A minibinder against immunity protein 26

The binder covered a mixed surface on immunity protein 26, from Bacillota: an exposed strand edge, a cluster of aromatic side chains, an acidic patch and a helix bearing arginines. All structures and outcomes here were predicted by computer, and none was measured.

Target sequence: MAKIIKYKIGDLFIVPLVDNLKGVGRVLNKNEDTILIELYKMKPITNILEFDYESVSNEKPIVIHWCYDDGIKKGIWEVFDNKPVLEEIEMPYFWYDDSGYKKYFISKGEWSSYRIKEDSIEIAKEDTNKYEPYGIGNEISERNRYIRRLCEKGLIN

Starting binder, 79 residues: MKKLAKIEINLIRIKDEDGILVLRVKPKIKDKKKKSEEYFPDNSFVLEDATEDQITRFVKRIKRIAEENGYKPVVIFHE

The binder's third strand paired with the target's backbone at Y134 and I136, while its helix lay across target E32, D33, D70 and W111. Each candidate was made from, and compared with, the best design so far, called the template. Swaps always refer to binder residues.

1. I20→E/D49→N. I20, on the second strand, grazed target R148, while loop residue D49 lay against target S141 and hydrogen-bonded through its backbone to N138. The candidate ranked better and became the template. E20 formed a salt bridge with target R148, as did binder D18, and N49 kept the backbone bond while packing on target I140. Pairing acids with the arginine plausibly helped, though neither swap was tested alone.

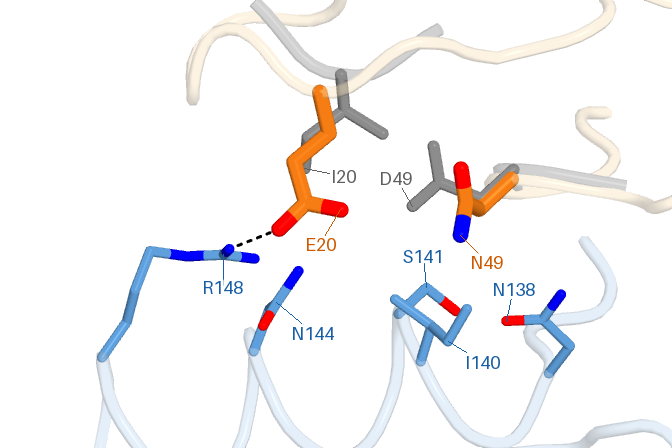
I20→E/D49→N near target N138, I140 and R148, with old side chains gray, new ones orange and target residues blue. Throughout, dashed lines are the polar contacts of just the one model drawn; a bond that most other predictions lack is treated as absent in the text.

2. F40→N/N43→G. In the loop before the third strand, F40 rested on target Y114, and N43 on target Y96 and I116. Predicted affinity hardly moved, so the template stayed. Neither replacement held a steady contact, suggesting that this packing contributed little.

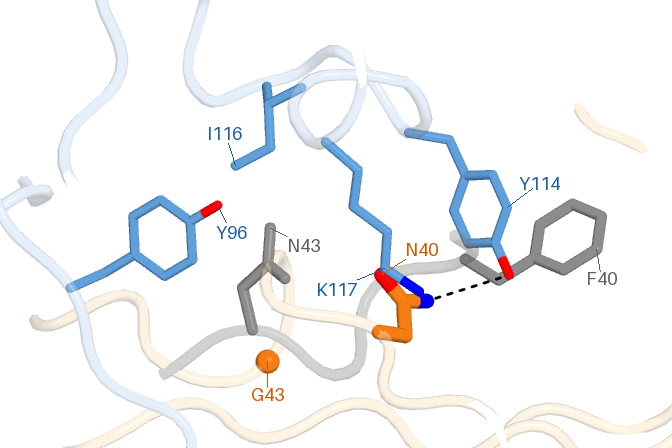
F40→N/N43→G beside target Y96, Y114 and I116.

3. R57→E/I62→M. On the helix, R57 formed salt bridges with target D33 and D70, despite nearby K73, and I62 brushed target W111. The pair was predicted to diminish binding sharply. E57 only skimmed target D33, M62 skimmed Y114, and the binder's distant E20 bridge disappeared. Putting an acid between two target acids was the likelier culprit.

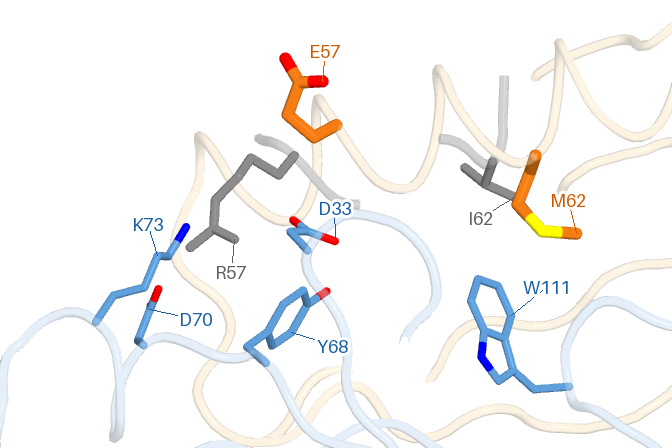
R57→E/I62→M with target D33, D70, K73 and W111.

4. F45→L/R57→Y. F45, on the pairing strand, nestled against target W111, Y134, G135 and I136, and R57 bridged the two target aspartates. This candidate ranked far worse. L45 retained only target Y134 and G135, while Y57 hydrogen-bonded to target E32 but made no salt bridge. A less filled aromatic pocket and the lost charge could both have mattered.

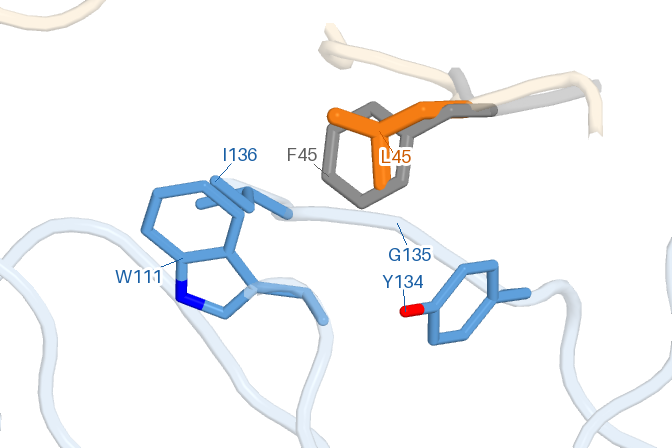
F45→L among target W111, Y134, G135 and I136.

5. E17→R/F58→L. Loop residue E17 just reached target T128, and helix residue F58 packed on target W111. The ranking was essentially unchanged. R17 hydrogen-bonded to target T128 and N129, with no evident net benefit. L58 still met the tryptophan, so a smaller hydrophobic side chain seemed adequate.

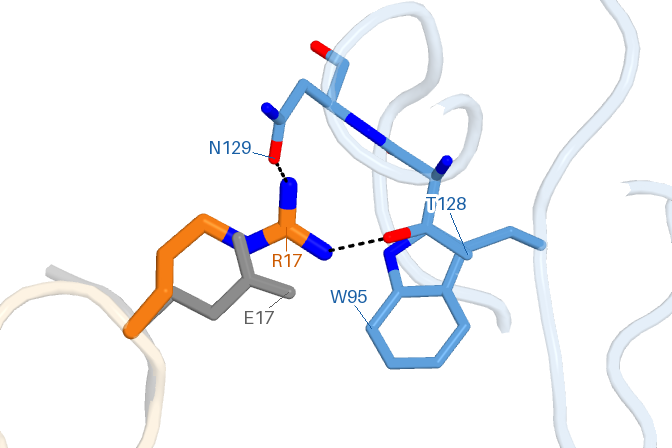
E17→R near target T128 and N129.

6. R57→Q/R64→G. Both helix arginines faced the acidic patch, R57 pairing with target D33 and D70, and R64 with target E32. Predicted affinity fell. Neither new residue kept a steady contact. The lost charge pairing probably explained the drop, although glycine may also have loosened the helix.

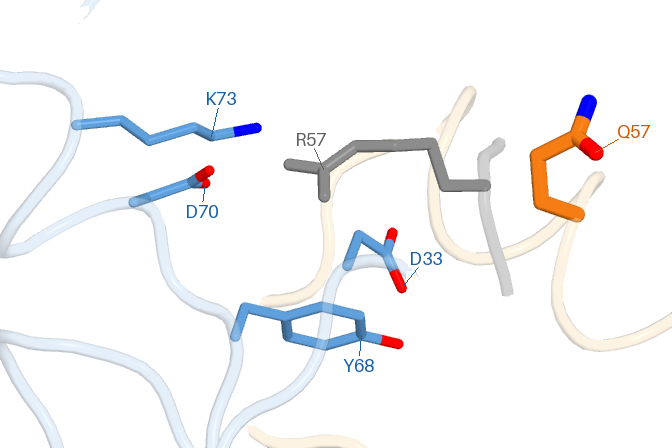
R57→Q facing target D33, D70 and K73.

7. E48→Q/Q54→K. Strand residue E48 bonded to the backbone of target I136, hydrogen-bonded to S141 and bridged to R145, close to the like-charged E142. Q54, on the helix, hydrogen-bonded to target Y68, D70 and N138. A much weaker binder was expected from this pair, and the pose shifted. Q48 kept the strand pairing but lost the salt bridge, while K54 traded its hydrogen bonds for bridges to target D33 and D70. Extra positive charge at the acidic patch apparently could not replace those specific contacts.

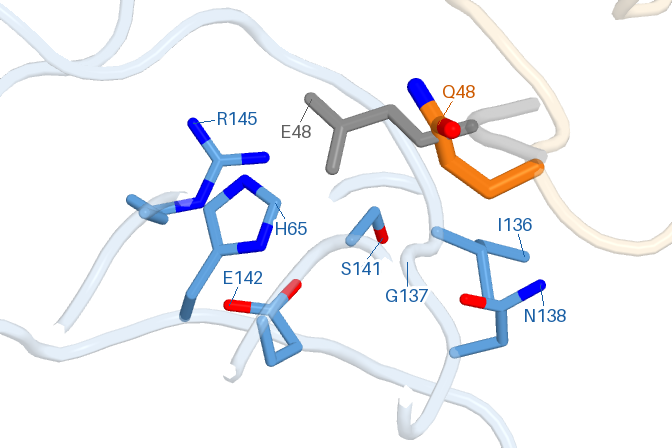
E48→Q with target I136, S141, E142 and R145.

8. E48→D/I65→V. E48 lay over target G137 and S141 while reaching R145, and helix residue I65 packed on target W111. The candidate ranked worse. D48 preserved the salt bridge but no longer covered target G137, and V65 touched target Y114 instead of the tryptophan. Both side chains were shorter, so reach may have mattered as well as charge.

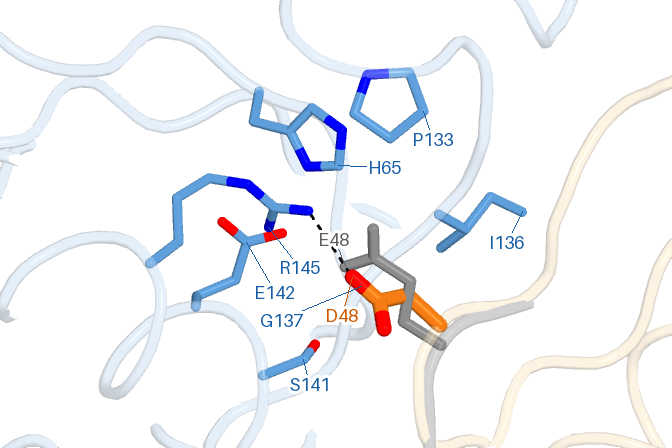
E48→D beside target G137, S141 and R145.

9. D18→F/R57→Q. Loop residue D18 formed a salt bridge with target R148, and R57 with target D33 and D70. These swaps were predicted to diminish binding. F18 still lay against the arginine, while Q57 merely brushed target D33. Every replacement of R57 had accompanied a decline, which pointed to that position, though it was never changed alone.

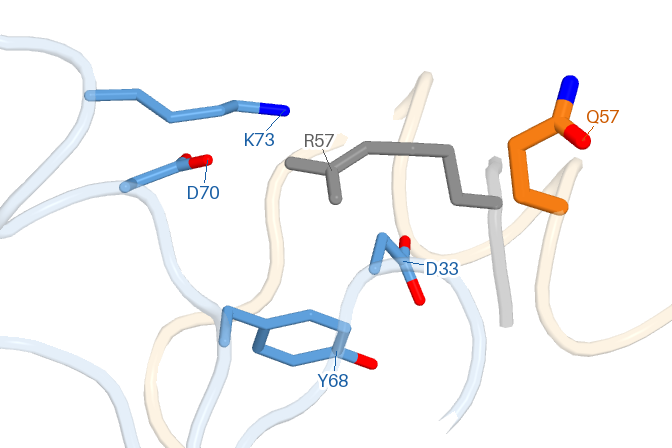
R57→Q near target D33, Y68 and D70.

10. D18→Y/Y39→F. D18 paired with target R148, and loop residue Y39 lightly touched target S113 and Y114. The candidate ranked level with the template. Y18 packed on the arginine and F39 on target Y114. The D18 salt bridge thus looked dispensable, strengthening the case against R57→Q in the previous candidate.

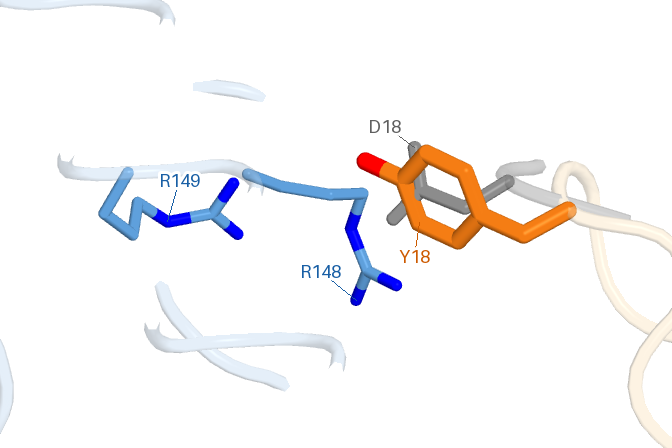
D18→Y next to target R148 and R149.

11. Y39→A/F40→W. These loop neighbours both met target Y114, Y39 faintly and F40 more fully. No real change in binding was predicted. A39 grazed target R115, I116 and K117, and W40 took over the tyrosine contact. The loop seemed indifferent to side-chain size here.

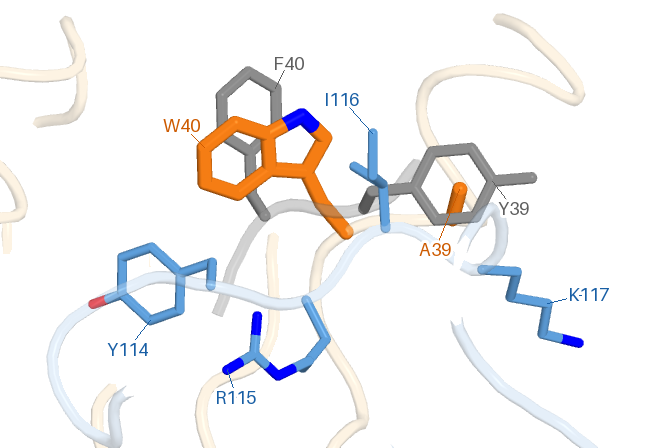
Y39→A/F40→W alongside target Y114, R115, I116 and K117.

12. N43→S/N49→I. Flanking the pairing strand, N43 touched target Y96 and I116, while N49 touched target I140 and bonded to N138. Predicted affinity dropped. S43 kept only target Y96; I49 retained its contacts and added target S141, but the binder's E20 bridge was lost. Since glycine had been tolerated at 43, the branched isoleucine may have suited its loop poorly, though the contacts gave no clear explanation.

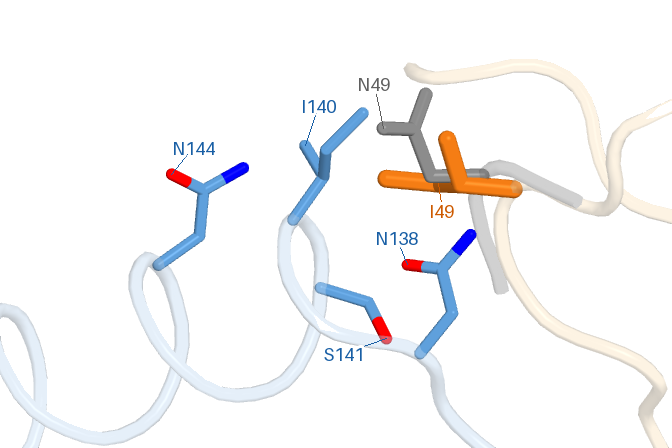
N49→I with target N138, I140 and S141.

13. N43→E/N49→M. The same asparagines were swapped, N43 from against target Y96 and I116, and N49 from against target I140. This pair ranked about the same as the template. E43 gained a salt bridge with target K117, and M49 kept the backbone bond to target N138 while resting on S141. Hydrophobicity at 49 therefore seemed acceptable in an unbranched side chain.

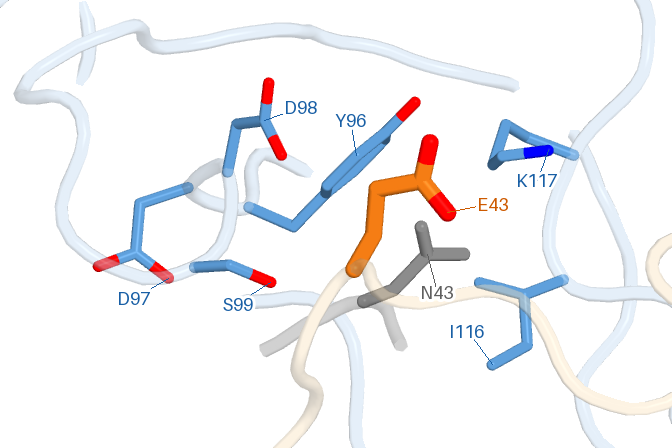
N43→E near target Y96, I116 and K117.

14. E20→M/L47→A. E20 bridged to target R148, and L47, on the pairing strand, packed on target I136. The result was expected to be a weaker binder. M20 settled on target S141 without a charge partner, A47 scarcely reached target Y68 and I136, and binder S44 lost its backbone pairing with target D97. Either the missing acid or the thinner hydrophobic packing could have been responsible.

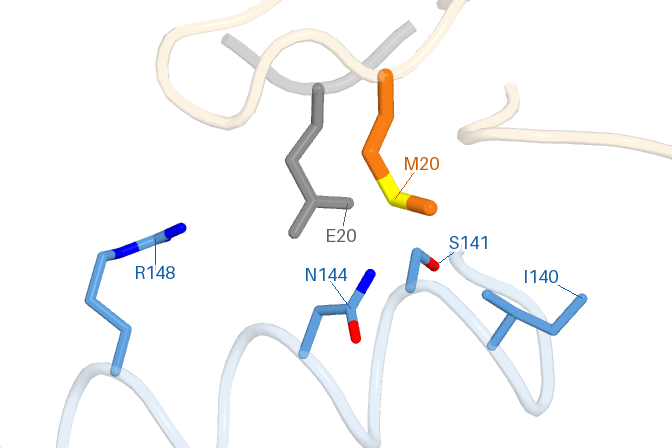
E20→M beside target S141, N144 and R148.

15. E20→Q/R64→I. Each original residue made a salt bridge, E20 with target R148 and R64 with target E32. The candidate ranked worse. Q20 only brushed target S141 and N144, and I64 made no lasting contact. Charge probably mattered at one or both sites, but their shares could not be separated.

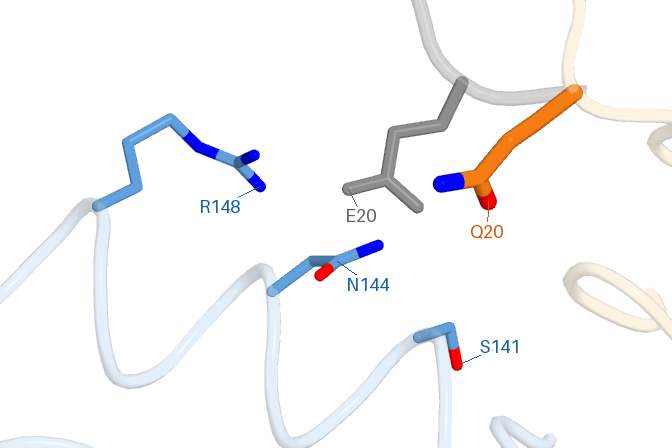
E20→Q with target S141, N144 and R148.

16. E17→K/E38→G. Both glutamates sat in loops, E17 grazing target T128 and E38 without a steady partner. The pair was predicted to boost binding, and the candidate became the template. K17 only skimmed target N129 and G38 touched nothing steadily, so their own contacts did not explain the gain. Elsewhere, binder D42 gained a salt bridge with target K117, and S44 lost its backbone pairing with target D97. Since arginine at 17 had brought no evident gain, glycine may have helped by letting its loop resettle.

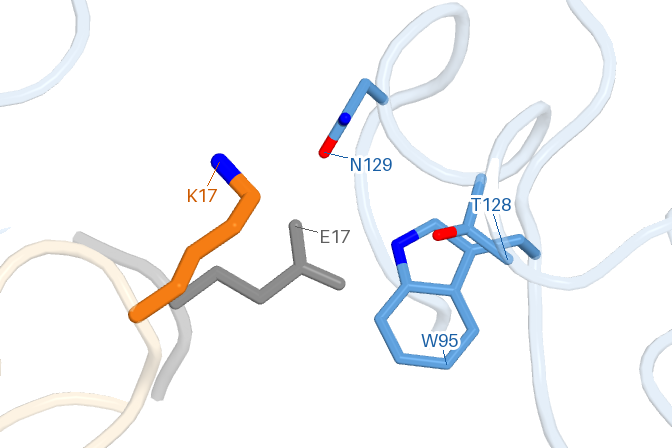
E17→K near target T128 and N129.

17. D18→H/K26→R. D18 paired with target R148, while K26, on the second strand, just reached target S99. Predicted affinity held steady and the template was retained. H18 hydrogen-bonded to the arginine and R26 to the backbone of target S99, apparently an even exchange for the lost salt bridge.

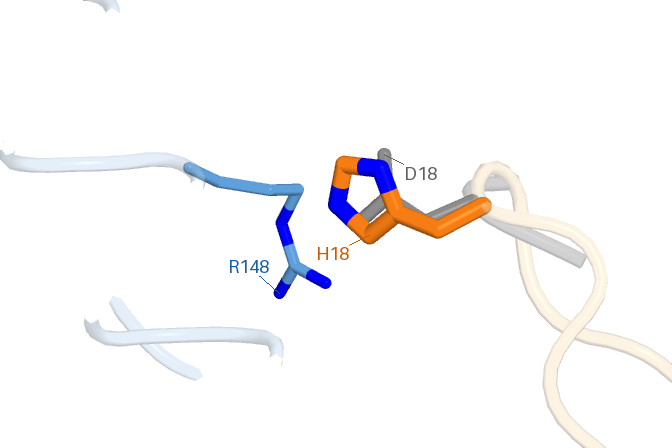
D18→H against target R148.

The best design was candidate 16, carrying E17→K/I20→E/E38→G/D49→N. It ranked better than the start, and its interface was predicted with confidence.

Final sequence: MKKLAKIEINLIRIKDKDGELVLRVKPKIKDKKKKSEGYFPDNSFVLENATEDQITRFVKRIKRIAEENGYKPVVIFHE

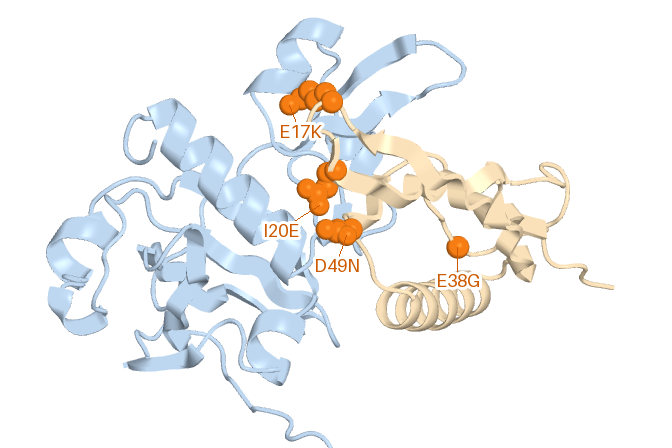
The final complex, with the target pale blue, the binder pale orange and side chains differing from the start as orange spheres.

The predictions favored a binder that paired a strand with target Y134 and I136 and matched the charges on either side, although swaps always came in pairs, leaving individual contributions inferred. The clearest preference was arginine at binder 57, facing target D33 and D70. Binder R61, never varied, and R64 also engaged that acidic patch. Along the strand, the favored residues were phenylalanine at 45 against target W111 and Y134, leucine at 47 on target I136, and glutamate at 48 reaching target S141 and R145. Glutamine at 54 supplied hydrogen bonds, and glutamate was preferred at 20, although in the final model it bonded to target N144 rather than bridging to R148.

Binder positions 18, 39, 40 and 43 tolerated varied side chains, and extra contacts at the margins did not reliably raise predicted affinity. The predictions argued against removing or reversing the helix's positive charges, neutralizing E20 or E48, shortening the side chains at 45, 47 and 48, and, more tentatively, placing isoleucine at 49.